# A minibinder for a DUF427 domain-containing protein

The binder covers a surface of loops and strands, with the edge of a helix, on a DUF427 domain-containing protein from Rhodobacterales. The patch mixes hydrophobic side chains, charged residues and exposed backbone.

Target sequence: MDHAITLRKAGGTWTLRAGGAVLAESTTALELTEKNAPPQIYFPCRDVAMALLEPSNHTSHCDHKGTAHYFSIITKSTKLANVASGYANPTEALAAIKDHVTFQTSDQVTVERI

Starting binder, 63 residues: MSELERLIRKALVENAKEAYKYFPPPGPEELERQVDEAWDYLEGLSPEELAERFPRYLERILR

Predicted complex (target, then binder):
């Protein structure tokens, strides 16, 4: 219990804006909450502009989640490196995000409920 | 549709398929919809702008 991860329906309509344009919009996004971290919003792939994601060679690993694979976002103005990520083989506790993508927020990348 | 536009659209299809390599694959209608949306988003970029933004997909097309 000392590394609790909660996965729940995020509720409402969520958008991902990158490079000034909405590149994901979902009413079925999931919210991942874990101790000592801000919540992350996971968008189902069907609601993401997947044709604008370019896989990179970057990965990261968490024993509680699995191995994350990273993608750059191609926008009209620039390519945003390693902003998007997802888990091909999430842990059993996080099986629901297998077809979901999350995005790191920054000055150029906004995830918000509208 | 011009020849360049056809090549760019083909590259978007290939890019979408590659993006799905770590995820369950989409059905063909879903793939086409996502490509259509990306195509519409990219409308207005010149061929030079597209080549500069997406050099990897042009390399795939021109092989």
């Amino acid at each position: 219990m000392d590394h609790a991860i909660t996965l729940r329906k995020a509720g409402g309509t969520w958008t991902l804006r990158a490079g000034g344009a909405v590149l994901a919009e979902s009413t079925t996004a999931l919210e991942l909450t874990e101790k000592n971290a801000p919540p992350q919003i996971y968008f189902p792939c069907r609601d993401v502009a997947m044709a604008l994601l370019e896989p990179s060679n970057h990965t990261s690993h968490c024993d509680h989640k699995g191995t994350a694979h990273y993608f750059s976002i191609i926008t009209k103005s620039t390519k945003l490196a390693n902003v998007a990520s997802g888990y091909a083989n999430p842990t059993e506790a996080l099986a629901a995000i297998k077809d979901h993508v999350t995005f790191q927020t920054s000055d150029q990348v906004t995830v918000e409920r509208i | 549709m011009s020849e360049l536009e056809r090549l760019i659209r083909k590259a978007l299809v290939e890019n979408a398929k590659e993006a799905y390599k770590y995820f369950p694959p989409p059905g063909p209608e879903e793939l086409e919809r996502q490509v259509d949306e990306a195509w519409d988003y990219l409308e207005g970029l010149s061929p030079e702008e597209l080549a500069e933004r997406f050099p990897r997909y042009l390399e795939r097309i021109l092989r």

All structures and outcomes here come from computational prediction, with nothing measured in an assay. Each candidate is made by editing the incumbent, the best binder so far.

## Binder helix 2 and its neighbors

According to the structural model, Leu42 to Trp with Phe54 to Met decreases binding. Trp42 rests on target Ile74 instead of Leu52, while Met54 gives up most of the phenylalanine's contact with Ile74. Binder Tyr20 and Tyr22 also lose packing, so the disturbance may spread beyond the edits.

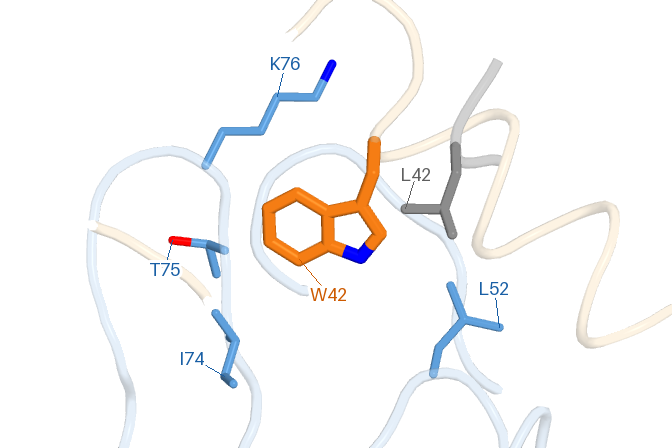
Leu42 to Trp, with the old side chain gray, the new one orange, and target Leu52, Ile74, Thr75 and Lys76 blue. Dashes in these pictures mark polar contacts in a single prediction; the text counts only contacts that most of the models share.

The candidate with Glu30 to Val and Gln34 to Asp is predicted to keep its affinity. Hydrogen bonds to the backbone of target Arg46 and Cys45 disappear, which suggests that they are dispensable. The incumbent stays.

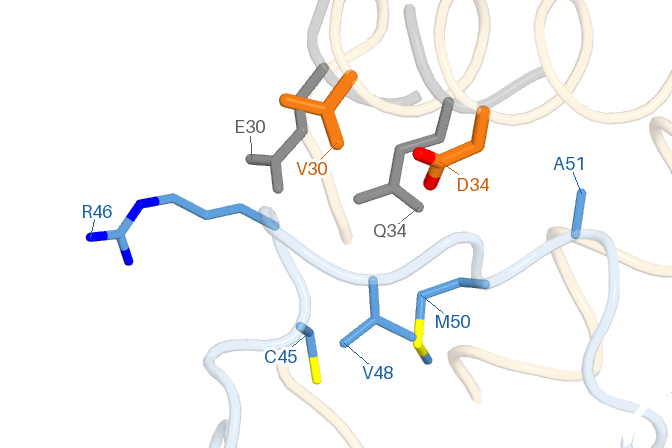
Gln34 to Asp and Glu30 to Val, beside target Cys45, Arg46 and Met50.

With Pro24 to Asn and Gln34 to Ser, the modelled interaction is essentially undisturbed. Asn24 gives up packing on target Lys98 but hydrogen-bonds to Asp99, and Ser34 bonds to the target backbone at Met50 and Ala51 instead of Cys45. These exchanges may balance out, and neither edit is kept.

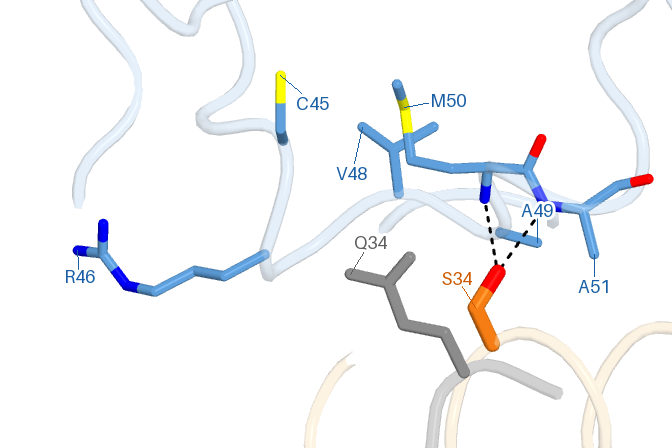
Gln34 to Ser, with target Cys45, Met50 and Ala51.

Judged against the incumbent, Gln34 to Ile with Arg56 to Val confers diminished predicted binding. The hydrocarbon side chains cannot replace the hydrogen bond to target Cys45 or the salt bridge to target Glu54, and the binder shifts position. Either edit could be responsible.

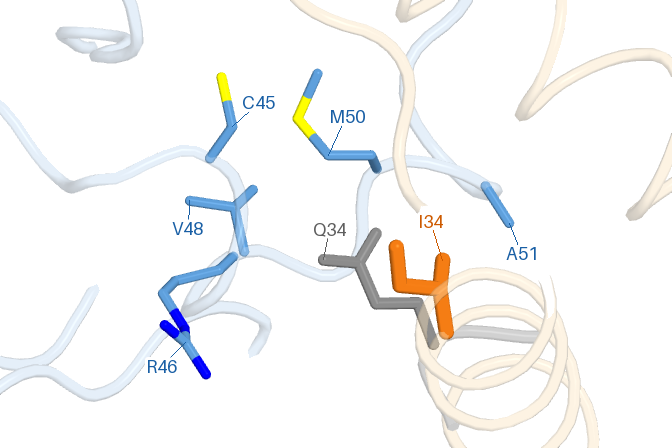
Gln34 to Ile, near target Cys45, Met50 and Ala51.

## Binder helix 1 and the following loop

In the structural model, Glu18 to Val with Phe23 to Trp sharply decreases binding. Val18 still lies against target Pro55. Phe23 occupies a largely hydrophobic pocket that includes target Cys45, Met50, Phe71 and Val101. Trp23 keeps those contacts and adds a hydrogen bond to the backbone of target Tyr87, but binder Pro24 comes off target Asp99. The larger ring may strain the loop, though the contacts hardly explain so large a drop.

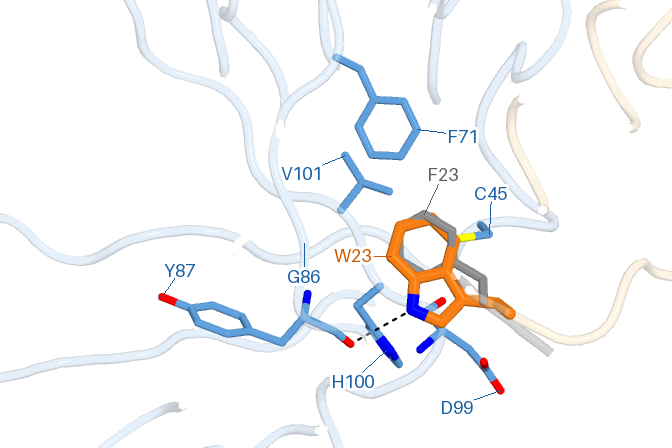
Phe23 to Trp, among target Cys45, Phe71, Tyr87 and Val101.

The candidate with Asn15 to Ala and Pro24 to Ser gains predicted affinity and becomes the incumbent. Ala15 forfeits a hydrogen bond to the backbone of target Ala51. Where proline offers only packing, Ser24 bonds to target Asp99 through both backbone and side chain. That may help, but Asn24 makes similar bonds in a candidate that gains nothing, so the credit cannot be assigned.

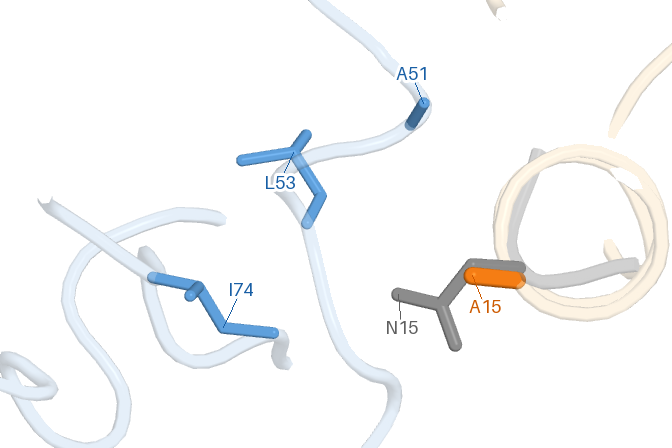
Asn15 to Ala, near target Ala51, Leu53 and Ile74.

## Around target Leu52 and Lys76

After Gln34 to Asp and Tyr41 to Val, the computed interaction is about as strong as before. In the incumbent, Gln34 bonds to the target backbone at Val48 and Met50, whereas Asp34 uses Met50 and Ala51. Val41 loses the tyrosine's hydrogen bonds to target Lys76 but still covers Ala21 and Leu52. New contacts from binder helix 1 may compensate. Neither edit is carried forward.

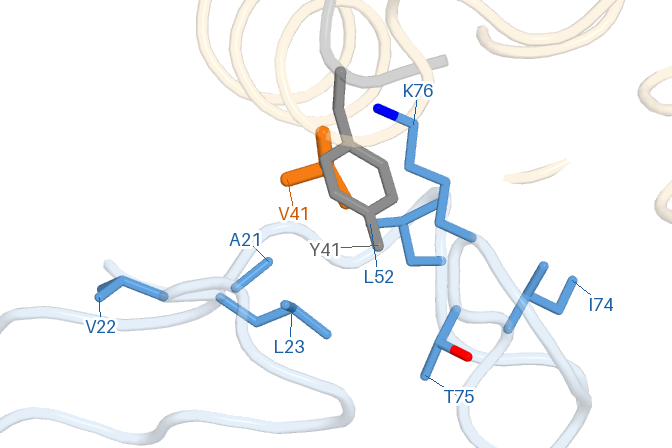
Tyr41 to Val, with target Ala21, Leu23, Leu52 and Lys76.

Compared with the incumbent, Glu18 to Val with Arg53 to Val gives weaker predicted binding. The valines keep the packing on target Pro55 and Ile74, respectively, but the arginine's bonds to the backbone of target Thr75 and Lys76 vanish. Binder Glu43 also loses its bond to Lys76, so a looser hold on this target loop is a plausible cause.

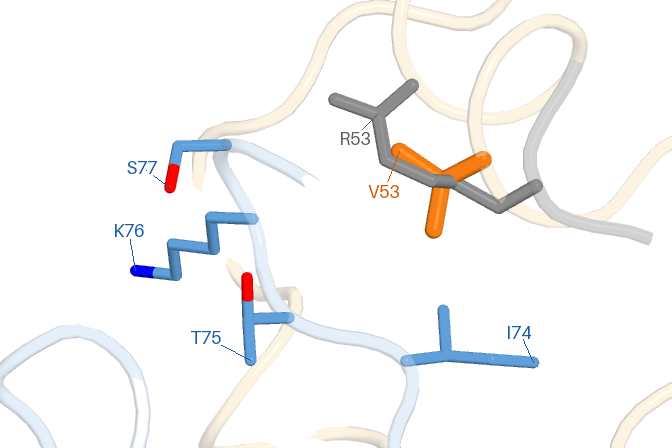
Arg53 to Val, beside target Ile74, Thr75, Lys76 and Ser77.

According to the model, Leu12 to Val with Leu42 to Met increases binding, and both edits are kept. Binder position 12 only grazes target Ala51 either way. Met42 settles against target Lys76, which the incumbent's leucine scarcely reaches. Its longer, flexible chain may fit better, although the edits are not tested separately.

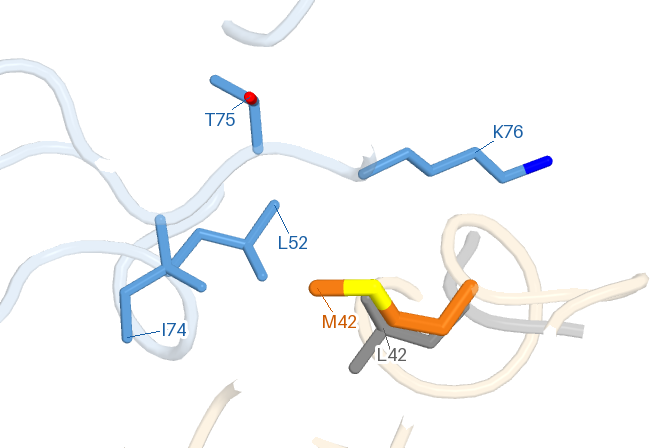
Leu42 to Met, with target Leu52, Ile74, Thr75 and Lys76.

The candidate with Glu18 to Asp and Tyr41 to Val is predicted to gain affinity and takes over as incumbent. Asp18 stays on target Pro55, while Val41 keeps target Leu23 and Leu52 but releases Ala21, Thr75 and Lys76. Binder Glu37 now meets target Ala49, and binder Met42 meets Leu52, perhaps because helix 2 can sit closer. The earlier candidate with Val41 is neutral, so any benefit from valine may depend on its surroundings.

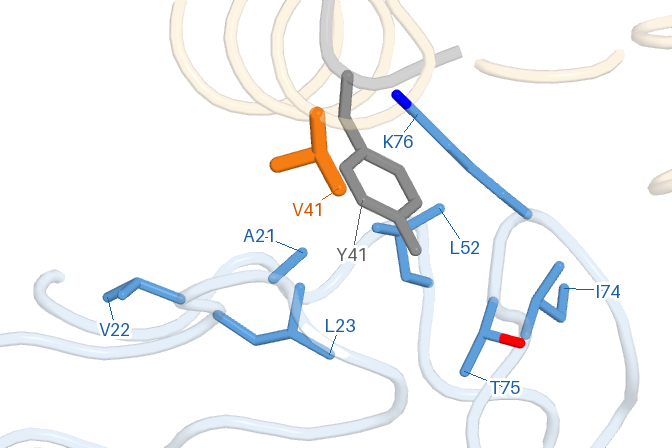
Tyr41 to Val, near target Leu23, Leu52, Thr75 and Lys76.

## Around target Met50 and Ala51

With Val12 to Ile and Tyr20 to Leu, the predicted interaction holds steady, and the incumbent remains. Ile12 is still at the fringe of target Ala51. Leu20 covers target Cys45 and Met50 as tyrosine does, suggesting that this contact needs no aromatic ring.

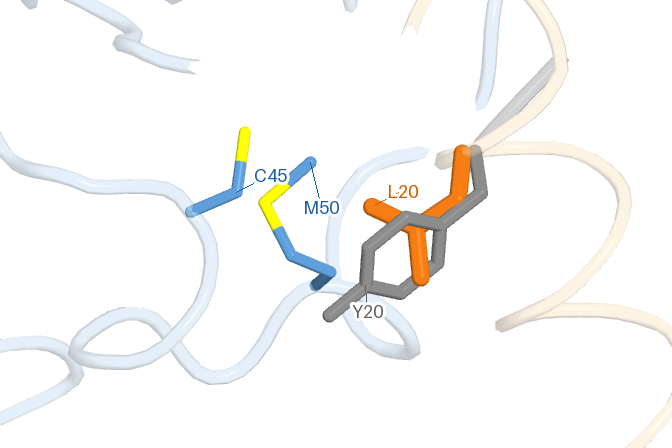
Tyr20 to Leu, beside target Cys45 and Met50.

Judged against the incumbent, Gln34 to Ile with Arg56 to His confers greatly diminished binding in the model. Ile34 leans on target Ala51 but loses the backbone bonds at Val48 and Met50. His56 loses the salt bridge to target Glu54 and the bond to the backbone of Pro55. Removing polar links at both positions again appears costly.

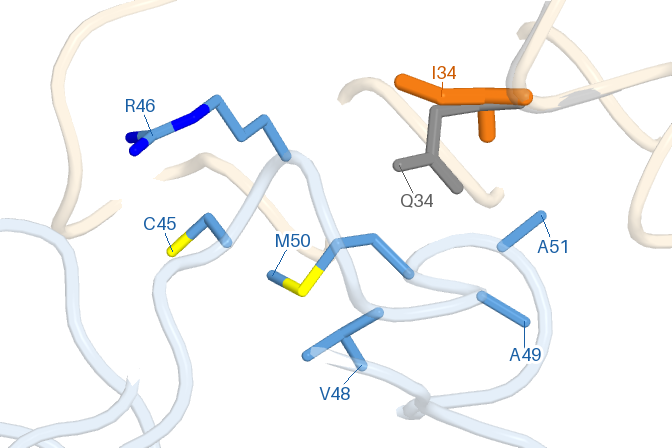
Gln34 to Ile, with target Val48, Met50 and Ala51.

According to the structural model, Ala19 to Val with Val41 to Phe greatly decreases binding. Phe41 recovers the original tyrosine's packing without its hydrogen bonds. Val19 trades target Met50 for Pro55 and Phe71, while binder Tyr20 and Lys21 each lose a contact. Branching at position 19 may wedge helix 1 out of place, though Phe41 could also contribute.

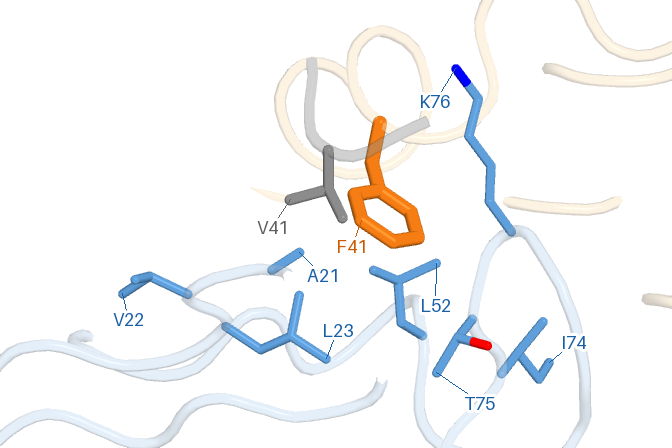
Val41 to Phe, among target Ala21, Leu23, Leu52 and Lys76.

## From target Leu52 to Ile74

The candidate with Leu45 to Val and Phe54 to Trp loses predicted affinity. Val45 maintains contact with target Lys76. Trp54 keeps target Leu52 and Ile74 and adds a bond to the backbone of Ala51. However, binder Met42 leaves Leu52 and binder Arg56 loses its salt bridge, so the larger ring may displace its neighbors.

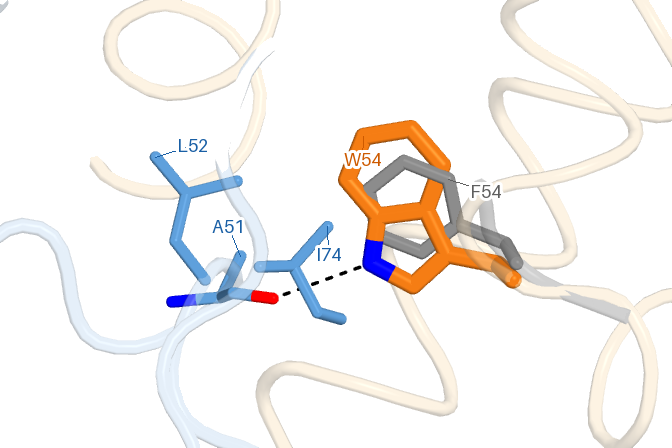
Phe54 to Trp, near target Ala51, Leu52 and Ile74.

Due to Ala19 to Glu and Arg53 to Pro, the modelled interaction is severely undermined. The binder cannot be placed reliably, so its new contacts are unknown. Glutamate might bury a charge where alanine meets target Met50 and Leu53. Proline might distort helix 3, and it cannot donate the arginine's hydrogen bond to target Lys76.

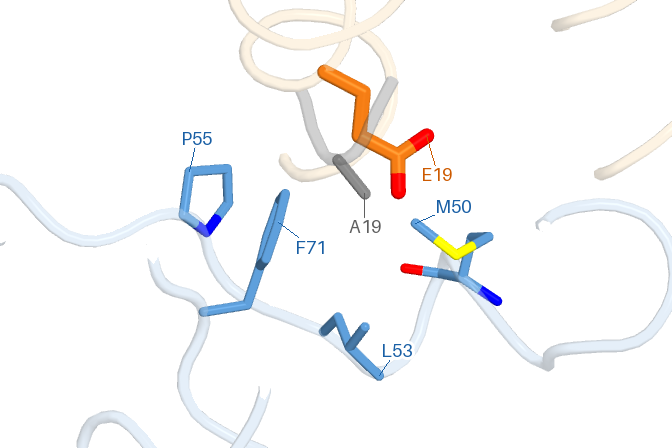
Ala19 to Glu, with target Met50, Leu53, Pro55 and Phe71.

Relative to the incumbent, Ala16 to Met with Met42 to Leu lowers predicted binding. Met16 adds target Met50 to the existing contact with Ala51, but Leu42 loses target Ile74 and Thr75, and binder Val41 and Phe54 shed some packing. Either leucine's shorter reach or crowding at position 16 could explain the result.

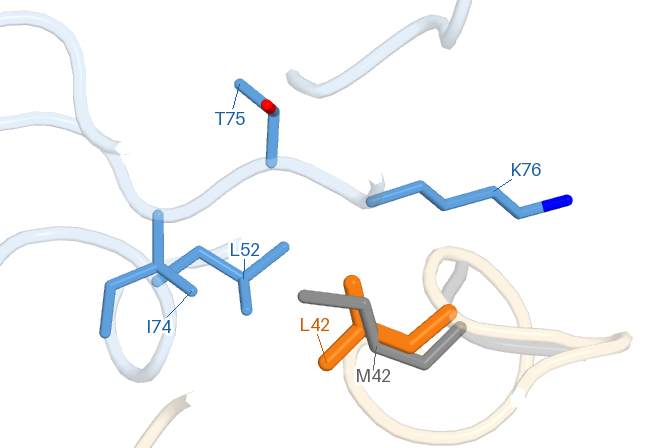
Met42 to Leu, beside target Leu52, Ile74, Thr75 and Lys76.

## The whole interface

The best design carries Leu12 to Val, Asn15 to Ala, Glu18 to Asp, Pro24 to Ser, Tyr41 to Val and Leu42 to Met. Its predicted binding is far better than that of the starting binder, and its interface is modelled with confidence.

Final binder: MSELERLIRKAVVEAAKDAYKYFSPPGPEELERQVDEAWDVMEGLSPEELAERFPRYLERILR

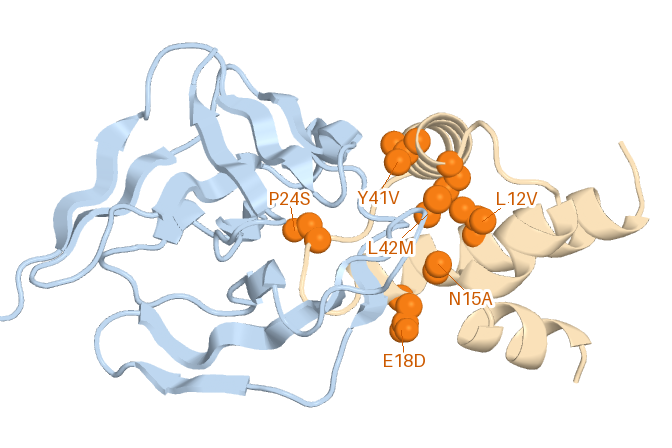
The final complex, with the target pale blue, the binder pale orange and side chains that differ from the start as orange spheres.

The predictions favor a binder with two hydrophobic clusters. In one, Phe23 fills the pocket around target Met50 and Phe71, supported by a small Ala19 and by tyrosine or leucine at position 20. In the other, a compact Val41, a flexible Met42 and an aromatic Phe54 cover the area around target Leu52 and Ile74.

Around these clusters, the favored polar links join binder Ser24 to target Asp99, binder Arg53 to the backbone of target Lys76, and binder Arg56 to target Glu54. Binder position 34 accepts the polar residues glutamine, serine and aspartate.

Because every edit comes paired with another, individual preferences remain inferences. Within that limit, the predictions argue against tryptophan at binder positions 23, 42 or 54, larger residues at 19, isoleucine at 34, and replacing either Arg53 or Arg56.